# Recognizing a mixed polar and hydrophobic surface on a PepSY domain

An exposed protein strand poses a compound chemical problem. Its backbone offers hydrogen bonds that demand precise geometry, while its side chains can put opposite charges and hydrophobic groups close together. A binder must fit all of these while compensating for the water it displaces. The target here, a bacterial PepSY domain-containing protein, presents such strands, bordered by helices and loops.

Target sequence: MRLVWLVIAMWGMMGAASAQSATAALQNCLPPREMQEAVASKGVVAPAMAVMTARRQVPNADVVRANLCRSSDTLVYVIMALQKDGRIVQVMIDGSTGRVKSVH

Starting antibody Fv: VH: QVQLVQSGAEVKKPGSSVKVSCKASGYTFTDFFINWVRQAPGQGLEYLGIISPRIGNTNYNEKFKGRVTITADKSTSTAYMELSSLRSEDTAVYYCARDQPIEVVEDSALDVWGQGTMVTVSS VL: DVVMTQSPLSLPVTLGQPASISCRSSQSLLKSNGFTFLYWFQQRPGQSPRRLIYQISYRASGVPDRFSGSGSGTDFTLKISRVEAEDVGVYYCMQLDISNITFGQGTKLEIK

Nothing here is measured: the structures are predictions, and every statement about binding is inferred from them. Residues are numbered sequentially along each chain, not by an antibody convention. Each variant is built from and compared with the reference, the best design up to that point.

## The CDR-H2 loop

Replacing heavy-chain isoleucine 55 with tyrosine is expected to reduce affinity. The isoleucine rests against target Ala61 and Asp62. An aromatic ring may be too bulky there, but the variant cannot be placed reliably on the target, so the cause is uncertain. Ile55 stays.

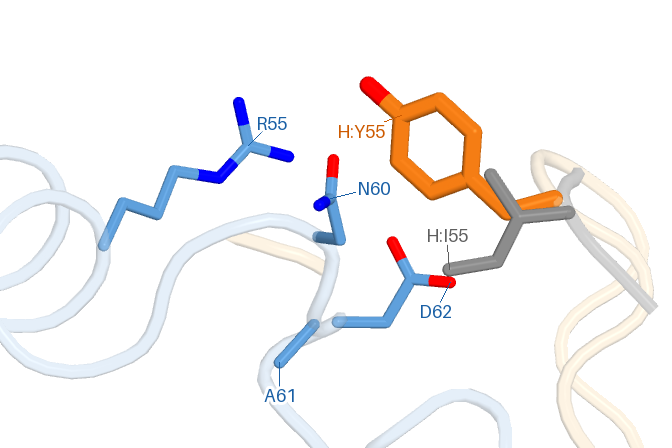
Heavy-chain isoleucine 55 (gray) to tyrosine (orange), with target Arg55, Asn60, Ala61 and Asp62 in blue. Dashes in these pictures mark polar contacts in a single prediction; a bond that most other predictions lack is treated as absent in the text.

Heavy-chain asparagine 57 to glycine is strongly favored by the calculation, and this variant becomes the reference. The asparagine hydrogen-bonds to the backbone of target Asn60, Leu82 and Gln83 and lies against Leu82 through Lys84, a stretch that glycine only grazes. The binder shifts, bringing heavy-chain Ile55 against target Lys84, while heavy-chain Ser52 loses its packing with target Asp62. The lost contacts do not explain a gain; perhaps the small, flexible residue lets this version of the binder settle better.

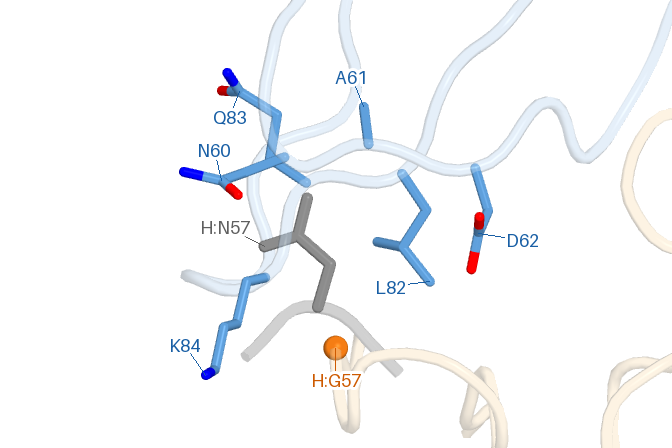
Heavy-chain asparagine 57 to glycine, with target Asn60, Leu82, Gln83 and Lys84.

With heavy-chain isoleucine 55 to serine, predicted affinity is lower, and the reference stands. Serine hydrogen-bonds to target Asp62 but gives up the packing against Ala61, Asp62 and Lys84, and the binder moves. In this setting, the polar bond apparently does not repay the loss.

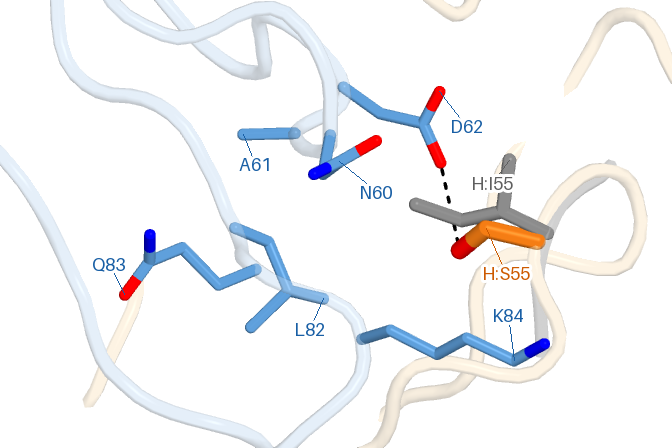
Heavy-chain isoleucine 55 to serine, with target Ala61, Asp62 and Lys84.

## CDR-H3 and the neighboring CDR-H1

Heavy-chain valine 105 to lysine is expected to reduce affinity sharply and is not kept. The valine nestles among target Pro32, Met35, Pro47 and Ala66, all nonpolar. In the shifted complex, lysine only brushes Pro32. A long, charged side chain is probably costly to bury in this patch.

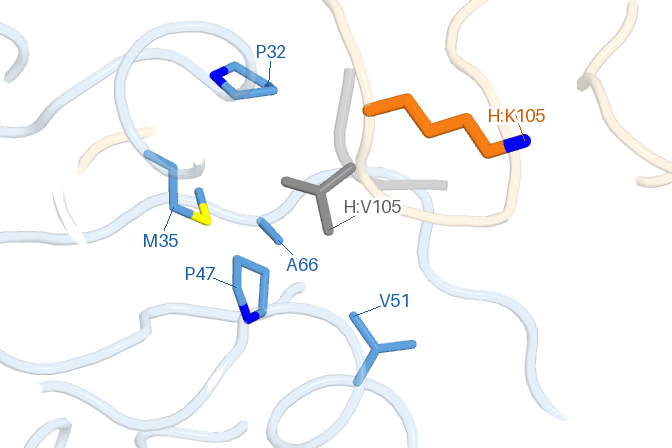
Heavy-chain valine 105 to lysine, with target Pro32, Met35, Pro47 and Ala66.

Heavy-chain phenylalanine 33 to isoleucine leaves predicted affinity about the same, so Phe33 stays. The ring spans target Asp62, Val63, Val64 and Leu82, whereas isoleucine reaches only Val64. As the binder adjusts, heavy-chain Glu103 gains packing with target Val51 and a backbone hydrogen bond with Val63. Meanwhile, light-chain Gly34 and Tyr54 lose hydrogen bonds to target Asn67 and Arg33, respectively. These gains and losses may cancel.

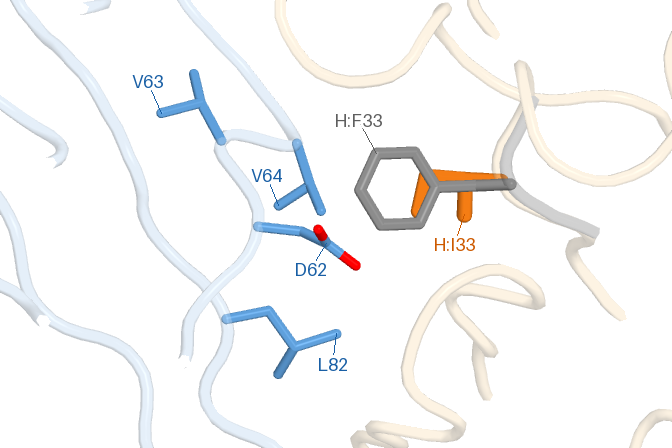
Heavy-chain phenylalanine 33 to isoleucine, with target Asp62, Val63, Val64 and Leu82.

Heavy-chain aspartate 99 to glutamine is strongly disfavored by the calculation. The aspartate forms a salt bridge with target Arg65, while the neutral amide finds no lasting partner. The binder repositions, and although heavy-chain Val104 picks up target Gln36 and Pro47, the bridge from heavy-chain Glu103 to target Arg55 breaks. Asp99 seems to help orient the whole loop, and it is retained.

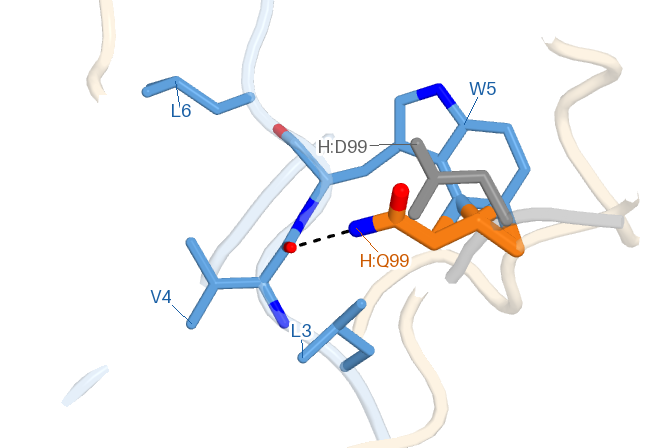
Heavy-chain aspartate 99 to glutamine, with the old binder laid onto the new pose and target Leu3, Val4, Trp5 and Leu6 drawn.

Combining heavy-chain glutamine 100 to histidine with heavy-chain glutamate 103 to tyrosine makes little difference to predicted affinity, and neither is adopted. Position 100 loosens its contact with target Arg65. Position 103 trades its salt bridge with target Arg55 for glancing contact with Met35 and Ala66. In the altered pose, heavy-chain Pro101 meets target Val63 and Val64, which may compensate, though the effects of the two replacements cannot be separated.

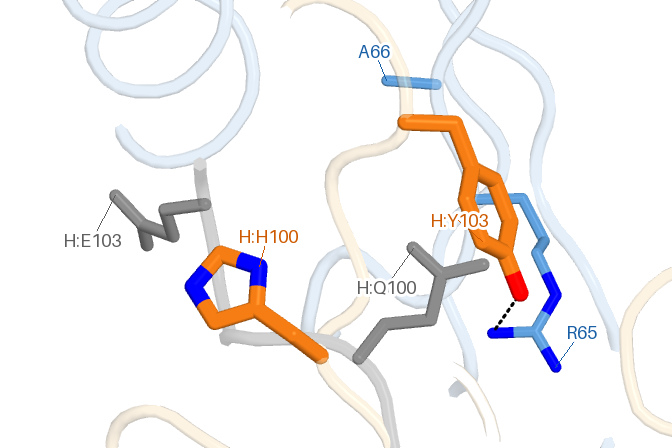
Heavy-chain glutamine 100 to histidine and glutamate 103 to tyrosine, with the old binder laid onto the new pose beside target Arg65 and Ala66.

For heavy-chain valine 105 to serine, predicted affinity is much lower, so Val105 remains. Contact with the nonpolar patch disappears, and in the displaced binder the serine merely skims target Trp5. Light-chain Tyr54 also loses its hydrogen bond to target Arg33. Since small serine and long lysine both fare poorly, the likely requirement is a hydrophobic side chain that fits the patch.

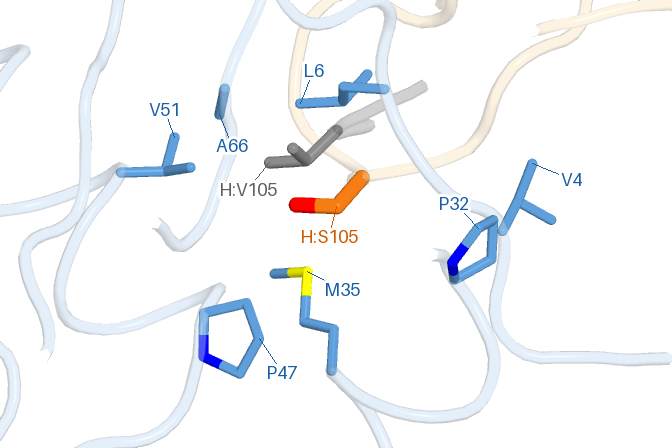
Heavy-chain valine 105 to serine, with target Pro32, Met35, Pro47 and Ala66.

Heavy-chain glutamate 103 to aspartate is expected to enhance affinity, and it enters the reference. The shorter acid keeps the salt bridge with target Arg55 and still lies near the like charge of Asp62. It adds hydrogen bonding to the backbone of target Val63, including a main-chain pairing. Removing a methylene plausibly makes it easier to satisfy the arginine and the strand together.

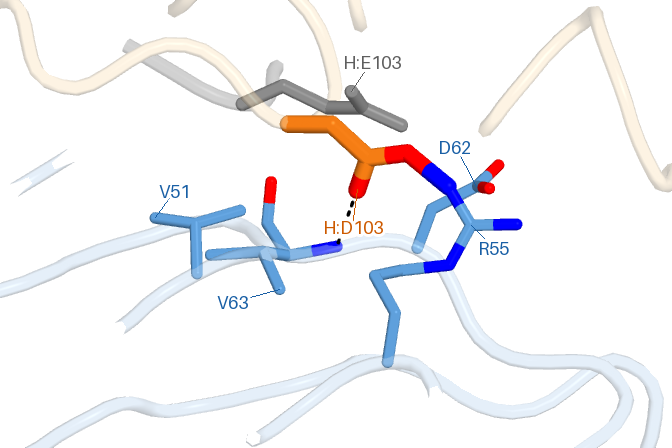
Heavy-chain glutamate 103 to aspartate, with target Val51, Arg55, Asp62 and Val63.

Heavy-chain phenylalanine 33 to lysine is heavily disfavored by the calculation and is set aside. Lysine touches target Val64 and hydrogen-bonds to its backbone, but it loses the ring's other contacts and brings a positive charge close to Arg65. The binder moves, losing packing at target Pro31 and Pro32. Isoleucine was tolerated with similarly narrow contact, so charge is the likelier problem.

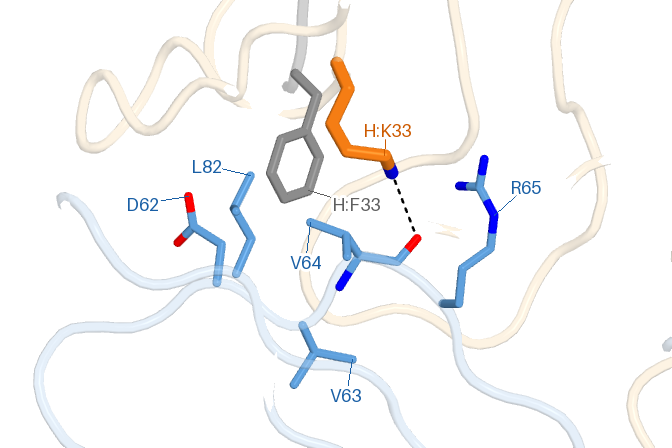
Heavy-chain phenylalanine 33 to lysine, with target Asp62, Val64, Arg65 and Leu82.

## CDR-L1 and the contacts around target Asp62

Light-chain glycine 34 to valine is about neutral in the calculation, and the glycine stays. Its backbone hydrogen-bonds to target Asn67, whereas valine makes no persistent contact. That bond appears to contribute little on balance.

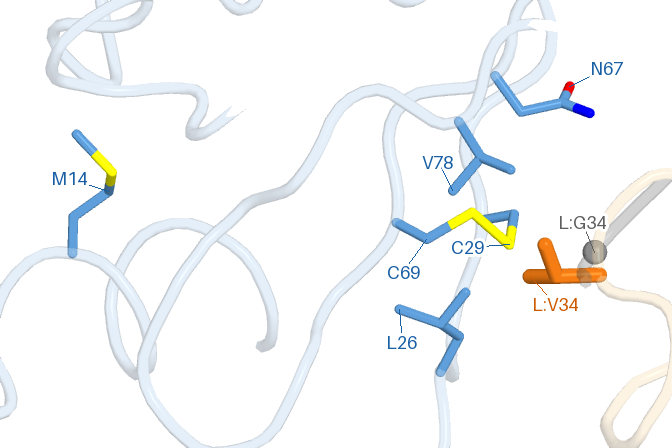
Light-chain glycine 34 to valine, with target Cys29, Asn67, Cys69 and Val78.

Together, heavy-chain serine 52 to leucine and heavy-chain proline 101 to glutamate are expected to reduce affinity greatly, and neither is kept. In the reference, the serine hydrogen-bonds to target Asp62 and the proline lightly touches Val63. The variant has no dependable bound structure. Leucine lacks the hydroxyl, and glutamate adds charge while freeing the backbone, so either or both could be responsible.

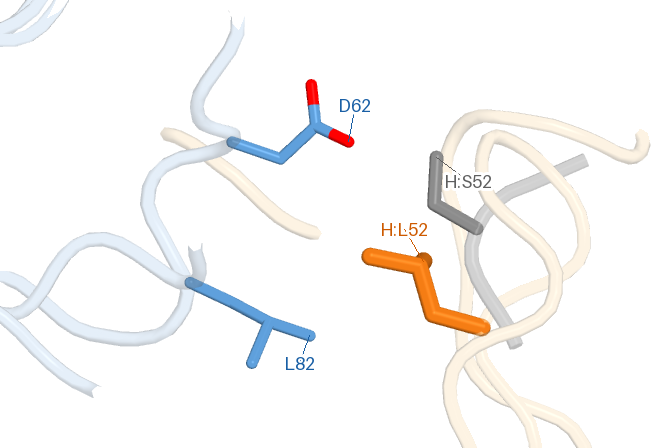
Heavy-chain serine 52 to leucine, with target Asp62 and Leu82.

Heavy-chain isoleucine 55 to serine, now made alongside heavy-chain Asp103, leaves predicted affinity essentially unchanged. Packing against target Ala61, Asp62 and Lys84 again gives way to a hydrogen bond with Asp62, but this time the binder holds its position. The cost of this exchange seems to depend on the rest of the interface. The reference keeps Ile55.

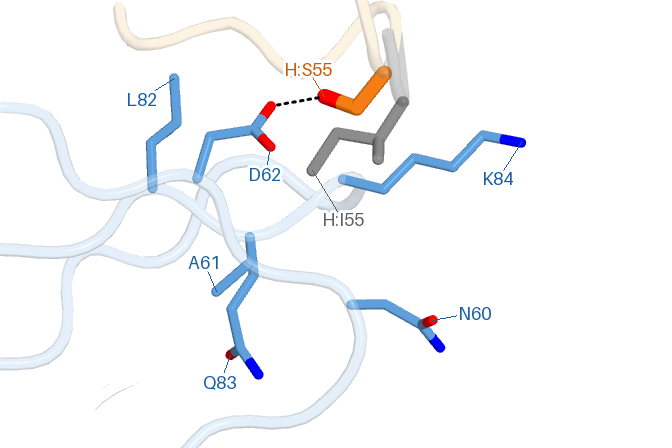
Heavy-chain isoleucine 55 to serine, with target Asn60, Ala61, Asp62 and Lys84.

When heavy-chain arginine 54 to glutamate accompanies heavy-chain aspartate 103 to tryptophan, predicted affinity is far lower, and the reference stands. The arginine pairs with target Asp62 despite lying near Arg55, and the aspartate pairs with target Arg55 despite lying near Asp62. Removing this reciprocal arrangement is a plausible cause, but the variant's pose is too uncertain to apportion blame.

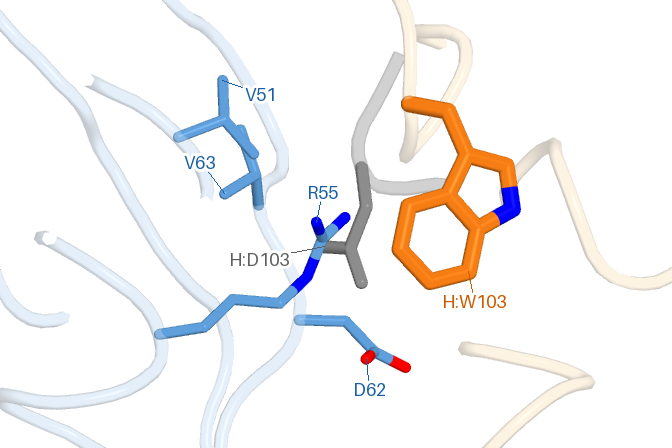
Heavy-chain aspartate 103 to tryptophan, with target Val51, Arg55, Asp62 and Val63.

The pairing of heavy-chain phenylalanine 33 to valine with heavy-chain glycine 57 to asparagine is favored by the calculation, and both pass into the reference. Valine contacts only target Val64. The restored asparagine hydrogen-bonds to the backbone of target Asn60 and Leu82 and lies along Leu82 through Lys84. As the binder shifts, heavy-chain Asp103 reaches target Val51 and heavy-chain Val105 reaches target Asn67, while other contacts lapse, including that of light-chain Phe35 with target Arg65. Glycine was strongly preferred earlier, so the smaller residue at 33, or the aspartate now at 103, may help accommodate asparagine. Neither replacement can be credited alone.

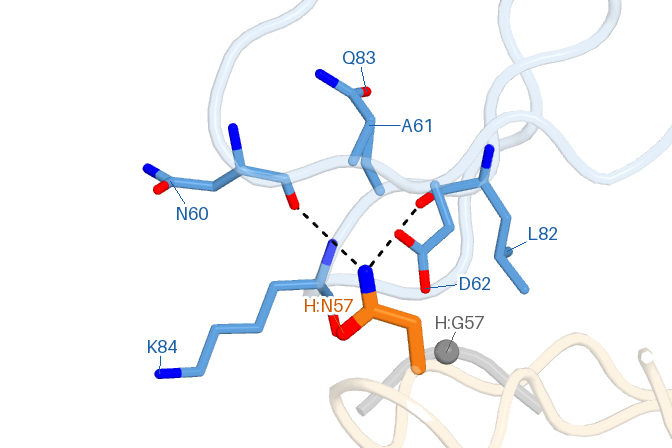
Heavy-chain glycine 57 to asparagine, with target Asn60, Leu82, Gln83 and Lys84.

## The target strand from Arg65 to Asn67

With light-chain phenylalanine 37 to threonine, predicted affinity is about level, and Phe37 stays. The ring lies against target Cys29 and Asn67, while threonine holds no stable contact. Light-chain Ile98 also loses touch with target Gln90. The contacts do not explain why these losses are tolerated.

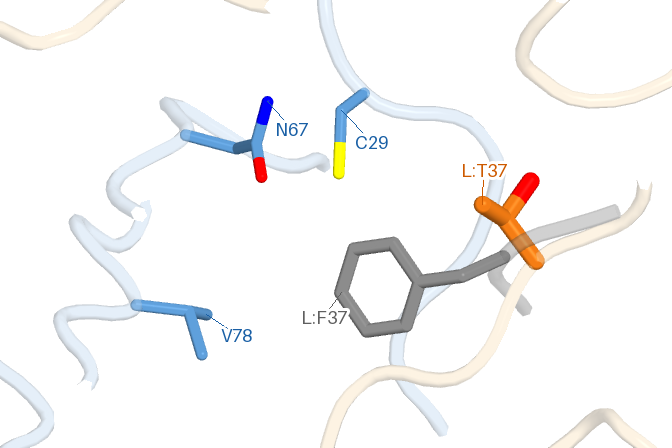
Light-chain phenylalanine 37 to threonine, with target Cys29, Asn67 and Val78.

Heavy-chain aspartate 99 to tryptophan plus heavy-chain glutamate 106 to tryptophan is expected to reduce affinity severely, and the pair is not adopted. In the reference, Asp99 bridges to target Arg65, and the main chain of Glu106 pairs with that of target Ala66. No trustworthy pose emerges for the variant. The result agrees with the earlier loss of charge at position 99, although the bulk of either ring may also matter.

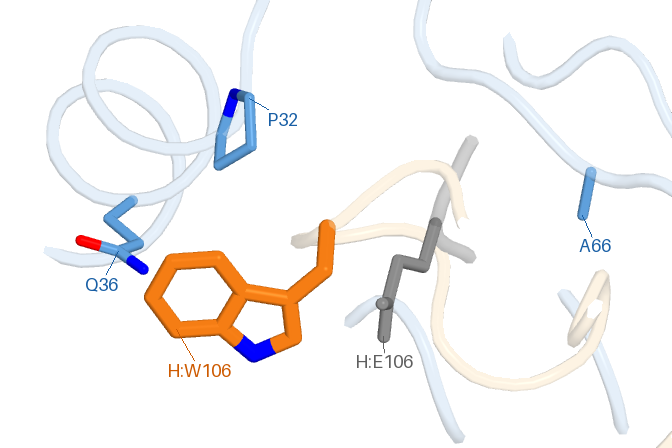
Heavy-chain glutamate 106 to tryptophan, with the variant laid onto the earlier design's pose beside target Pro32, Gln36 and Ala66.

## The interface as a whole

The best design overall differs from the start by heavy-chain phenylalanine 33 to valine and glutamate 103 to aspartate, position 57 having returned to asparagine. Its predicted affinity is much higher than that of the start, and its interface is modelled with confidence.

Final sequence: VH: QVQLVQSGAEVKKPGSSVKVSCKASGYTFTDFVINWVRQAPGQGLEYLGIISPRIGNTNYNEKFKGRVTITADKSTSTAYMELSSLRSEDTAVYYCARDQPIDVVEDSALDVWGQGTMVTVSS VL: DVVMTQSPLSLPVTLGQPASISCRSSQSLLKSNGFTFLYWFQQRPGQSPRRLIYQISYRASGVPDRFSGSGSGTDFTLKISRVEAEDVGVYYCMQLDISNITFGQGTKLEIK

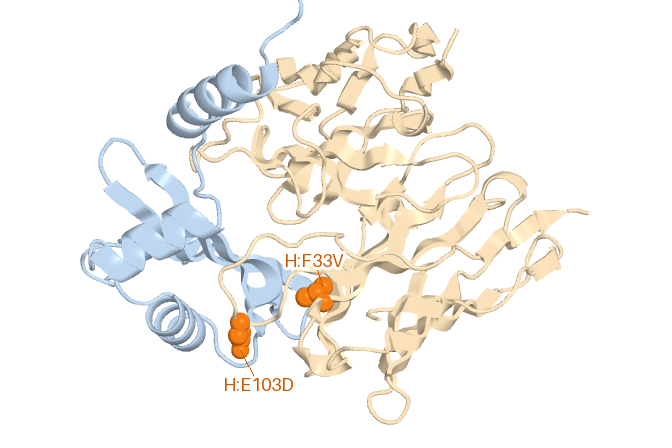
The final complex, with the target pale blue, the binder pale orange and the side chains that differ from the start as orange spheres.

The predictions favor a heavy-chain CDR-H3 that matches the target's charges while pairing with its backbone. Position 99 calls for an acid facing target Arg65, and position 105 for a compact hydrophobic side chain against target Met35, Pro47 and Ala66. At position 103, aspartate is preferred to glutamate, engaging both target Arg55 and the Val63 backbone.

Heavy-chain Ser52 and Arg54 supply polar partners for target Asp62 and appear worth keeping, though each is changed only in combination. Isoleucine is the safest choice at heavy-chain 55. Heavy-chain 33 suits a nonpolar residue against target Val64 and need not be aromatic, while the choice of glycine or asparagine at heavy-chain 57 seems to depend on context. Light-chain positions 34 and 37 tolerate the replacements tried.

On the heavy chain, the predictions argue against neutralizing Asp99, placing polar or charged groups at 105, bringing a positive charge to 33, putting tyrosine at 55, and removing the salt bridges at 54 and 103 together.